Our target is an HD domain-containing protein from Gammaproteobacteria.

Here is its sequence: MKKAKFTSIDQMTTDEWQIIEAFEMQEIKKLPEMIIEQLKLLGKGHHQPYLIDRLQHSLQTATRAYKDNASEEMVIAALIHDIGDNLAAYNHASFAAALIQPYVTEKTYWIVKHHDIFQGYYYWDVLGLDKNSRDKFKSHPYFDECDYFCREWDRPSFDPDYETMSLEDFTPMIERIFTRKPYSVY

And here is the starting minibinder: LTEEQRELLEEGYDVAVSLVEGATKEYKSMISRAGEYFSPERVKEVYRLDLEEAVRRYSSYIDKVAASL

Here is the predicted structure of the unmutated complex.
């Protein structure tokens, strides 16, 4: 039997759940491929206002983290940090953080979740916003690492002359992060 | 214990070891760069938090096995 037959979720039987669970376990294995496709979509666009596209920005951020001897998890967090730019323009940091949350440490989750307000320290003056908005977190234990992520990896990643690792170079790391068993939330 | 329960405990052990090794490597890196980028006190606090997380994640595997007994 290949399909459940219920028309309301409360009607699901144990046998129908077994069909659904088997399908979902195979679909979970496709997550790395789906992430790679979303990253490729960041490189697509007309009239991008930067010297490099958003995929190149992501590759630079990840390459800088890699060369700075960051953990594999943090390197992939750097690669993914702006993955929400197309689908979640108003909350892209929260989008990326939610995507990685089951697969990463609390520190990595926190850094990605707040990278937008921390990056703002370096450019929000130009927007007429308060660049010191991150100071509400000044006593937080991850403040220094989140600033370091933005200052050393994210902020400088607009440079057309910077040589990056390829998306293919990161593919094995993506696969390792997103096929490992997630932290249990139940 | 069933084979599935043993596999969960082994997985939990591997996760915890990986987290401790990663936290220790990160601590050594951060403390060697303390000063301009990282205060030593925050580096130590972050390391403690990382170790506490390793314990919590392993405990969740133990709890899952215990609930299945």
């Amino acid at each position: 039997m290949k399909k459940a037959k219920f028309t309301s979720i409360d009607q699901m039987t144990t046998d129908e759940w077994q069909i659904i669970e088997a399908f979902e376990m195979q679909e979970i294995k496709k997550l790395p491929e789906m992430i790679i496709e979303q990253l490729k979509l960041l490189g697509k666009g007309h009239h991008q206002p930067y010297l490099i596209d958003r995929l190149q920005h992501s590759l630079q951020t990840a390459t800088r983290a890699y060369k700075d001897n960051a953990s594999e998890e943090m390197v992939i967090a750097a690669l993914i940090h702006d993955i929400g730019d197309n689908l979640a323009a108003y909350n892209h940091a929260s989008f990326a953080a939610a995507l990685i949350q089951p697969y990463v440490t609390e520190k990595t989750y926190w850094i990605v979740k707040h990278h937008d307000i921390f990056q703002g320290y370096y450019y929000w003056d130009v927007l007429g916003l308060d660049k010191n908005s991150r100071d509400k977190f000044k006593s937080h234990p991850y403040f220094d690492e989140c600033d370091y992520f933005c200052r050393e990896w994210d902020r400088p990643s607009f440079d057309p002359d910077y040589e990056t690792m390829s998306l293919e170079d990161f593919t094995p790391m993506i696969e390792r992060i997103f096929t490992r068993k997630p932290y249990s939330v139940y | 214990l069933t084979e599935e329960q043993r596999e969960l405990l082994e997985e939990g052990y591997d996760v915890a070891v990986s987290l401790v090794e990663g936290a220790t490597k990160e601590y050594k890196s951060m403390i060697s760069r303390a000063g301009e980028y990282f205060s030593p006190e925050r580096v130590k606090e972050v390391y403690r938090l990382d170790l506490e997380e390793a314990v919590r994640r392993y405990s969740s595997y133990i709890d899952k096995v215990a609930a299945s007994l």

All the structures and binding effects that follow are model predictions, so experiments might tell a different story.

## Step 1: Position 29

For predicted binding to the target, Ser29→Arg in the binder's first helix is beneficial. Serine has no steady partner, whereas arginine forms salt bridges with the target's Asp68 and Glu145 and rests against its Ala70 and Trp153. A long, positive side chain probably suits this acidic patch. We carry Arg29 forward.

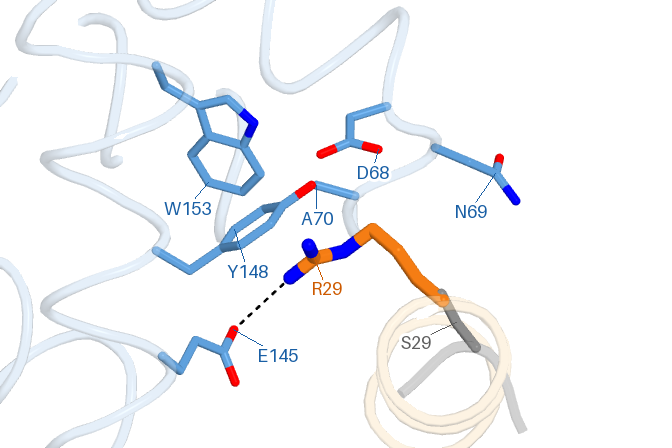
Ser29→Arg, with the old side chain gray, the new one orange, and target residues including Asp68, Glu145 and Trp153 blue. Each close-up shows one of several predicted models, with close polar atoms joined by dashes; the text goes by what most predictions agree on, which may be fewer bonds.

## Step 2: Positions 8 and 25

The variant with Leu8→Tyr and Lys25→Thr, both in the first helix, behaves as an improved binder in the predictions. Tyrosine reaches the target's Lys181, where leucine has no lasting contact. Threonine trades lysine's contacts with target Asn69 and Ala70 for one with Ser71. This step alone cannot divide the credit, and we keep both edits.

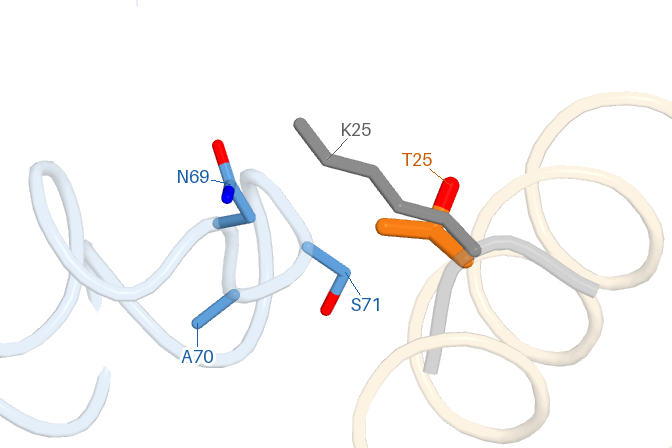
Lys25→Thr beside target Asn69, Ala70 and Ser71.

## Step 3: Position 25

Relative to the best design so far, Thr25→Lys seems to disfavor complex formation in the model. Lysine returns to the target's Asn69 and Ala70, while binder Val15 loses touch with target Arg180 and Lys181. Since the binder still has Tyr8, this reversal shows that threonine itself contributes, perhaps by letting the helix settle better. Thr25 stays.

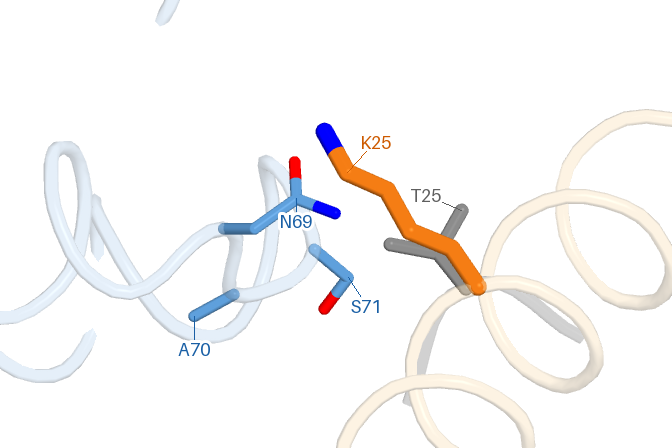
Thr25→Lys beside target Asn69, Ala70 and Ser71.

## Step 4: Positions 18, 49 and 64

The combination of Ser18→Arg, Leu49→Ala and Lys64→Ser is worth a look, because it impairs predicted binding. In the first helix, serine's hydrogen bond to target Arg180 gives way to an arginine pressed against that same positive residue. In the second, alanine loses leucine's contact with target Pro141, and position 64 gives up a glancing touch on target Ser184. Repulsion and lost packing could both matter. We keep none of these edits.

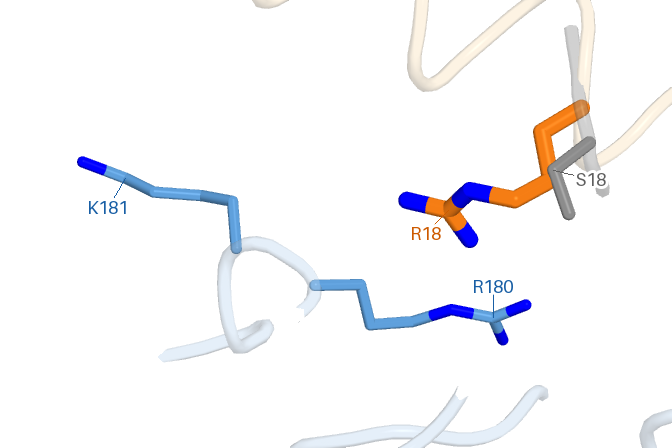
Ser18→Arg near target Arg180 and Lys181.

## Step 5: Positions 29, 49 and 60

For modelled binding, Arg29→Asp with Leu49→Glu and Ser60→Ile is very harmful. The variant cannot be placed reliably, so we have only the old contacts to go on. Aspartate would face the target's acidic Asp68, and glutamate would bring charge to a nonpolar contact with its Pro141. Either could hurt, as could replacing the serine that grazes target Tyr183. We drop the set.

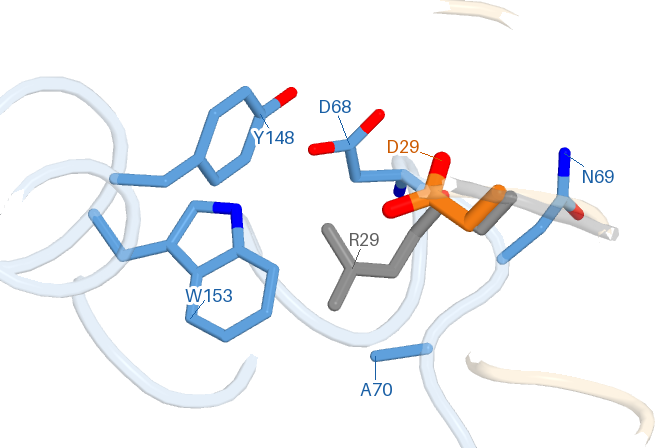
Arg29→Asp, laid onto the earlier design's pose, near target Asp68, Tyr148 and Trp153.

## Step 6: Position 26

The Glu26→Asn variant is predicted to be a severely compromised binder. From the first helix, glutamate lies against target Ala70 and hydrogen-bonds to the side chain and backbone of target Ser71. Asparagine bonds to target Glu145 instead, and the binder's Val15 and Ser18 lose their hold on target Arg180. The Ser71 contact may therefore help position the whole helix. We stay with glutamate.

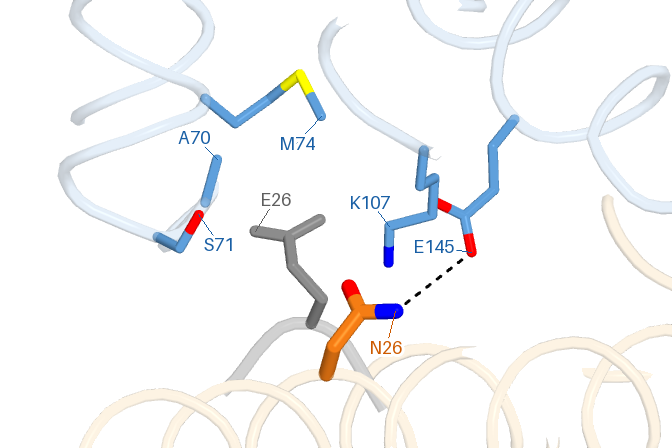
Glu26→Asn among target Ala70, Ser71, Lys107 and Glu145.

## Step 7: Position 42

Compared with the best design so far, Arg42→Trp in the second helix seems to strongly disfavor the modelled complex. Tryptophan still touches the target's Pro141 and Asp144, but loses arginine's salt bridge to Asp144 and hydrogen bond to the Lys138 backbone. Nearby, binder Phe38 and Val46 also lose contacts, so the bulky ring may be disturbing its neighbors. We leave this edit behind.

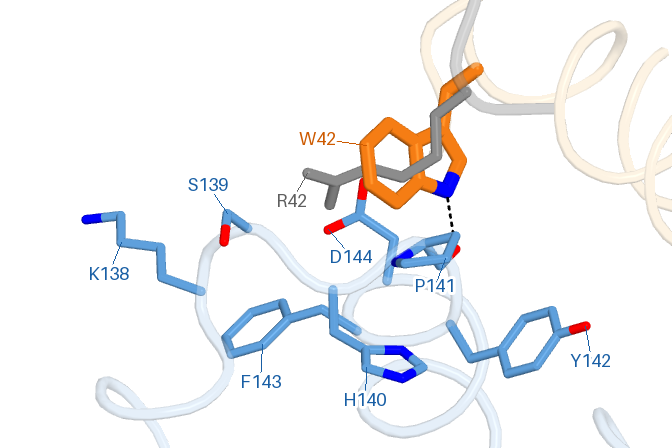
Arg42→Trp beside target Lys138, Pro141 and Asp144.

## Step 8: Positions 42 and 57

Arg42→Gly with Arg57→Ala deserves a look, because the pair weakens computed binding. Both shorten side chains on the second helix. Glycine has no steady target contact, and alanine still touches target Tyr183 but loses the hydrogen bond to the backbone of target Val104. We cannot tell which loss matters more, and we take neither edit.

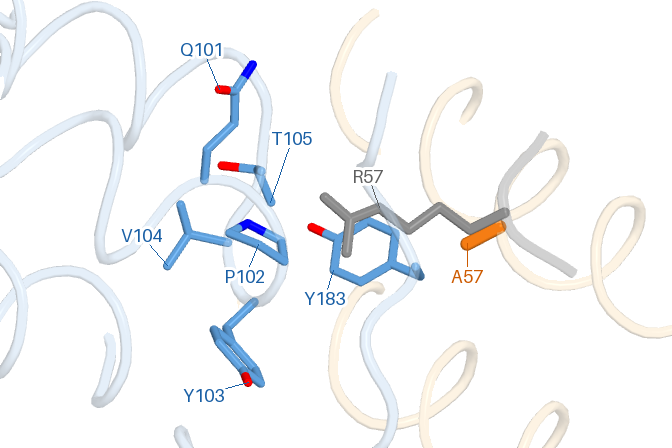
Arg57→Ala near target Val104, Thr105 and Tyr183.

## Step 9: Position 61

For binding to the target, Tyr61→Asp is predicted to be beneficial. Late in the second helix, tyrosine leans on target Lys181 and hydrogen-bonds to its backbone. Aspartate forms a salt bridge with that lysine, while binder Glu11 gives up its own. The charge pairing apparently works better from position 61, and we carry Asp61 forward.

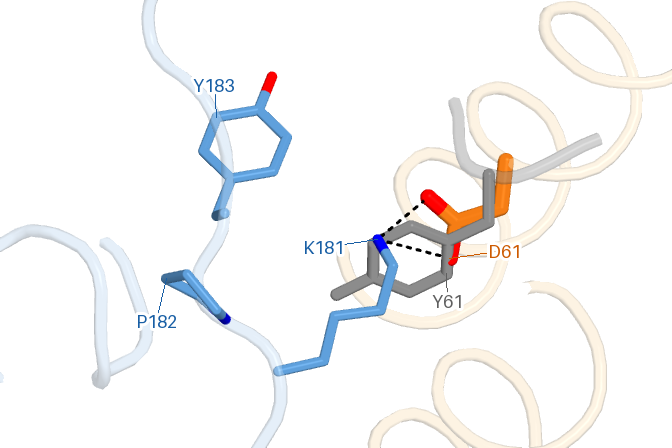
Tyr61→Asp beside target Lys181, Pro182 and Tyr183.

## Step 10: Positions 22, 38 and 46

The variant with Gly22→His, Phe38→Trp and Val46→Trp behaves as a much poorer binder in the model. Histidine reaches target Ser71, Glu73 and Thr105, the loop tryptophan keeps phenylalanine's partners, and binder Trp46 spreads onto target Asp144 and Glu145. Yet binder Arg42 and Leu49 both come away from target Pro141. The added bulk may prop the surfaces apart despite the new contacts. We discard these edits.

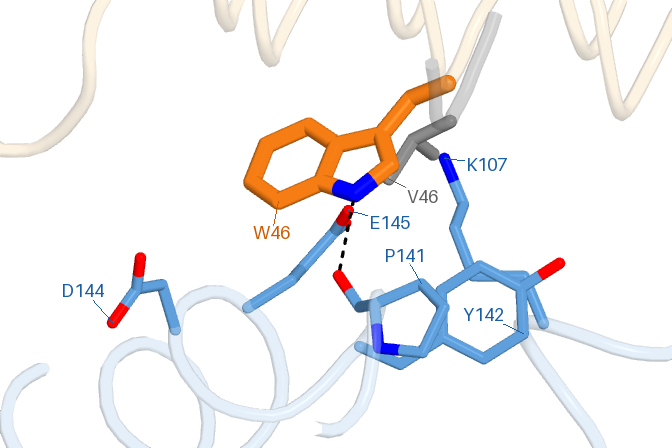
Val46→Trp among target Pro141, Tyr142, Asp144 and Glu145.

## Step 11: Positions 26 and 46

Relative to the best design so far, Glu26→Asp with Val46→Ala seems to leave predicted complex formation about the same. Aspartate preserves the hydrogen bonds to target Ser71 and adds a salt bridge to target Lys107. Alanine holds on to the target's Tyr142 but loses its Pro141. A gain and a loss may cancel, or both edits may be neutral. Neither is adopted here.

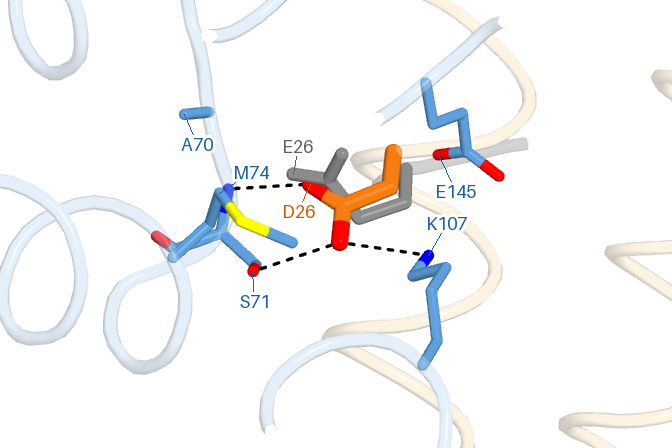
Glu26→Asp among target Ser71, Lys107 and Glu145.

## Step 12: Position 37

Tyr37→Ser, in the binder's loop, is worth a look because it hardly moves predicted binding. Tyrosine lies against the target's Tyr148 and Arg151, while serine still touches the former and hydrogen-bonds to the latter. The ring appears dispensable, but with no clear gain we keep tyrosine.

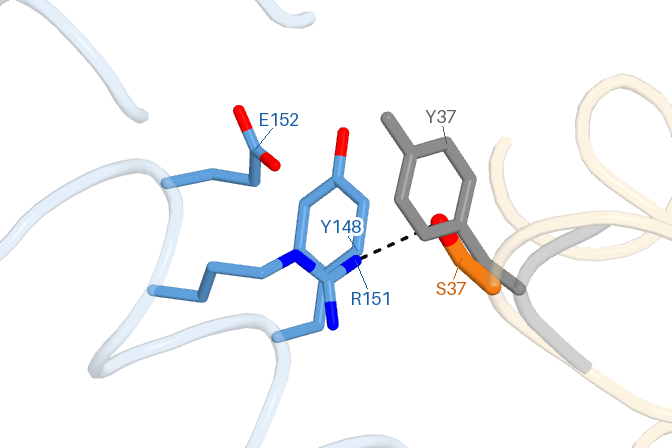
Tyr37→Ser near target Tyr148, Arg151 and Glu152.

## Step 13: Positions 19, 26 and 42

For computed binding, the combination of Leu19→Asp, Glu26→Asp and Arg42→Pro is beneficial. Where leucine only brushes the surface, binder Asp19 forms a salt bridge with target Arg180, despite the target's acidic Glu73 nearby. Binder Asp26 again holds target Ser71 and pairs with Lys107, now without a close approach to Glu145.

Proline gives up the salt bridge to target Asp144, so that bridge is not essential here. The new charge pairs may explain the gain, though no edit is isolated. We carry all three forward.

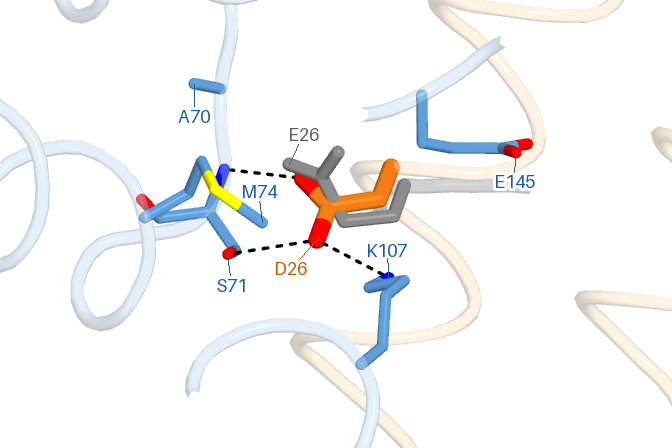
Glu26→Asp with target Ala70, Ser71, Lys107 and Glu145.

## Step 14: Positions 11, 53 and 57

The variant with Glu11→Asn, Glu53→Ile and Arg57→Glu is modelled as a compromised binder. Asparagine still touches target Lys181, but the second-helix edits remove hydrogen bonds to the target backbone at Glu106 and Val104. The new glutamate also sits near the negative charge of target Glu106. Those changes are the likelier causes, and we reject the set.

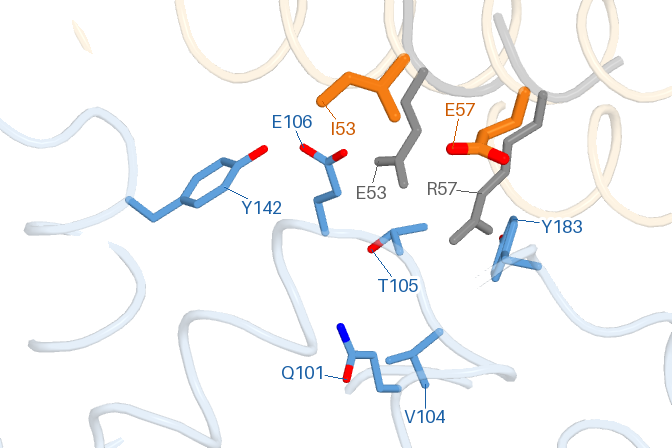
Arg57→Glu and Glu53→Ile near target Val104, Glu106 and Tyr183.

## Step 15: Positions 26, 29 and 49

Against the best design so far, Asp26→Tyr with Arg29→Glu and Leu49→Val seems to strongly disfavor complex formation in the predictions. No trustworthy arrangement emerges. We can infer that tyrosine forfeits the salt bridge to target Lys107 and glutamate brings like charge toward target Asp68, while valine may fall short of target Pro141. Nothing is carried forward.

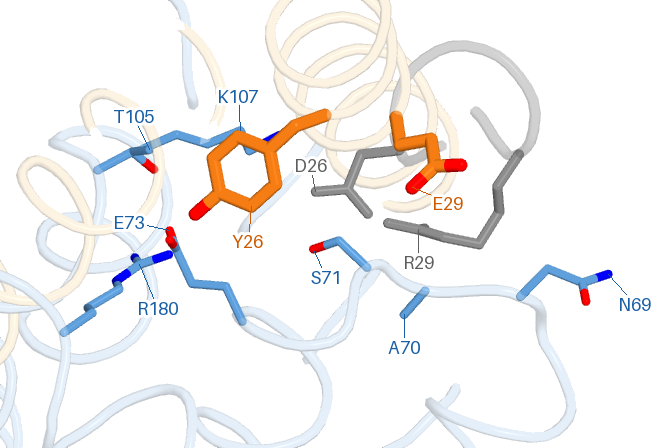
Asp26→Tyr and Arg29→Glu, laid onto the earlier design's pose, near target Ala70, Ser71 and Lys107.

## Step 16: Positions 22, 26 and 50

Gly22→Ile with Asp26→Glu and Asp50→Asn merits a look, because it sharply impairs predicted binding. Again, the binder's placement is uncertain. Glutamate at 26 is tolerated in earlier designs, so suspicion falls on the other edits. Isoleucine may crowd target Ser71, and asparagine cannot keep the salt bridge from position 50 to target Lys107. We set all three aside.

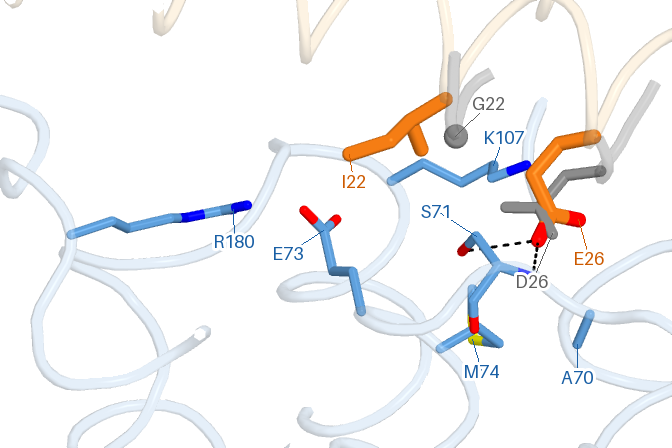
Asp26→Glu and Gly22→Ile near target Ser71, Glu73 and Lys107.

## Step 17: Position 12

For expected binding to the target, Gly12→Leu in the first helix is harmful. Glycine only skims target Lys181 and Tyr183, and leucine adds no firm contact. Meanwhile, that lysine loses its hydrogen bond with binder Tyr8, its packing with binder Val15 and its salt bridge with binder Asp61. Glycine probably leaves room for these interactions, so it stays.

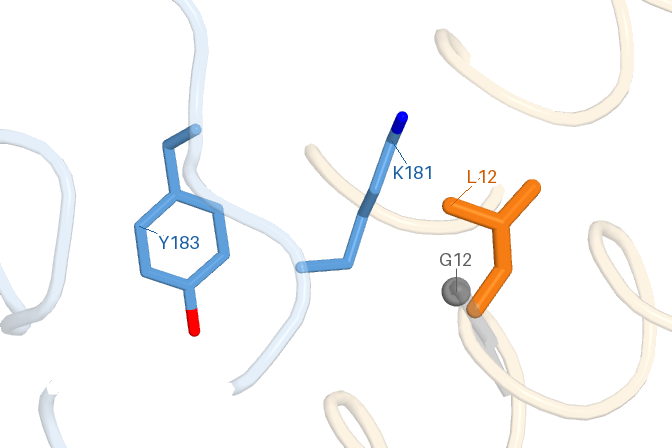
Gly12→Leu beside target Lys181 and Tyr183.

## Step 18: Position 26

The Asp26→Val variant behaves as a greatly compromised binder in the model, which finds no dependable way to seat it. Valine's side chain can neither hydrogen-bond to target Ser71 nor pair with target Lys107. Because this edit comes alone, it supports reading the acid as an anchor. We keep aspartate.

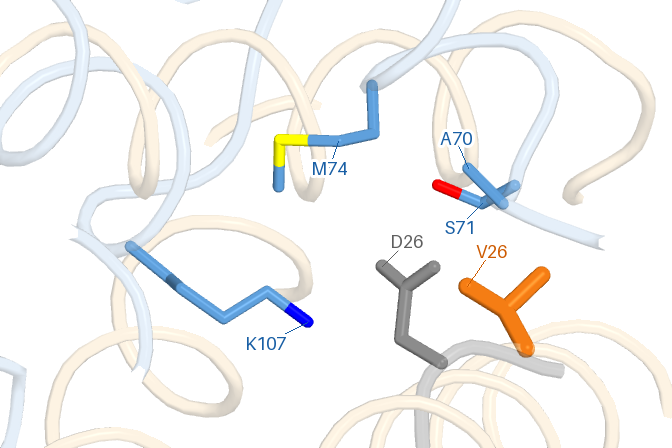
Asp26→Val, laid onto the earlier design's pose, near target Ser71, Met74 and Lys107.

## What this target wants

The best design overall comes from step 13 and is predicted to bind far better than the start, with a confidently modelled interface. It carries Leu8→Tyr, Leu19→Asp, Lys25→Thr, Glu26→Asp, Ser29→Arg, Arg42→Pro and Tyr61→Asp.

Here is its sequence: LTEEQREYLEEGYDVAVSDVEGATTDYKRMISRAGEYFSPEPVKEVYRLDLEEAVRRYSSDIDKVAASL

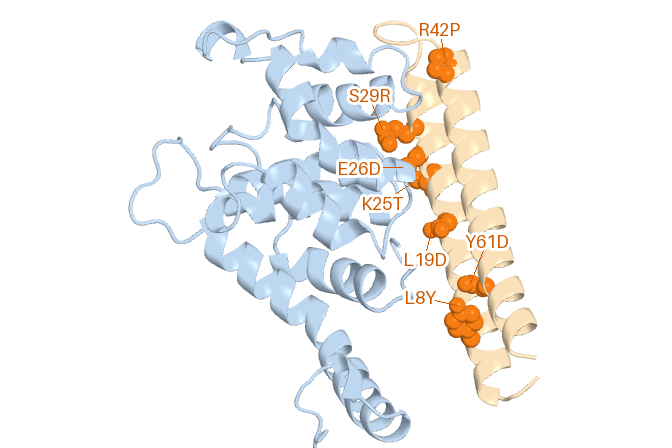
The whole final complex, with the target pale blue, the binder pale orange, and side chains that differ from the start as orange spheres.

On the binder's first helix, the predictions favor an acid at 26 for target Ser71, with aspartate also reaching target Lys107. They favor threonine over lysine at 25, and arginine at 29 against the target's Asp68, Tyr148 and Trp153. Around target Arg180 and Lys181, they favor aspartate at 61, in a design where binder Tyr8, Val15, Ser18 and Asp19 also make contact.

Along the second helix, the preferred design has nonpolar Val46 and Leu49 against target Tyr142 and Pro141, Asp50 paired with target Lys107, and Glu53 and Arg57 bonded to the target backbone, although this evidence comes from grouped edits. There is some freedom elsewhere: binder position 37 accepts serine, and 42 accepts proline alongside other edits.

The predictions disfavor asparagine or valine at binder position 26, leucine in place of glycine at 12, and tryptophan at 42. Less directly, they also argue against an acid at 29 or 57, a positive charge at 18, and bulk in place of glycine at 22.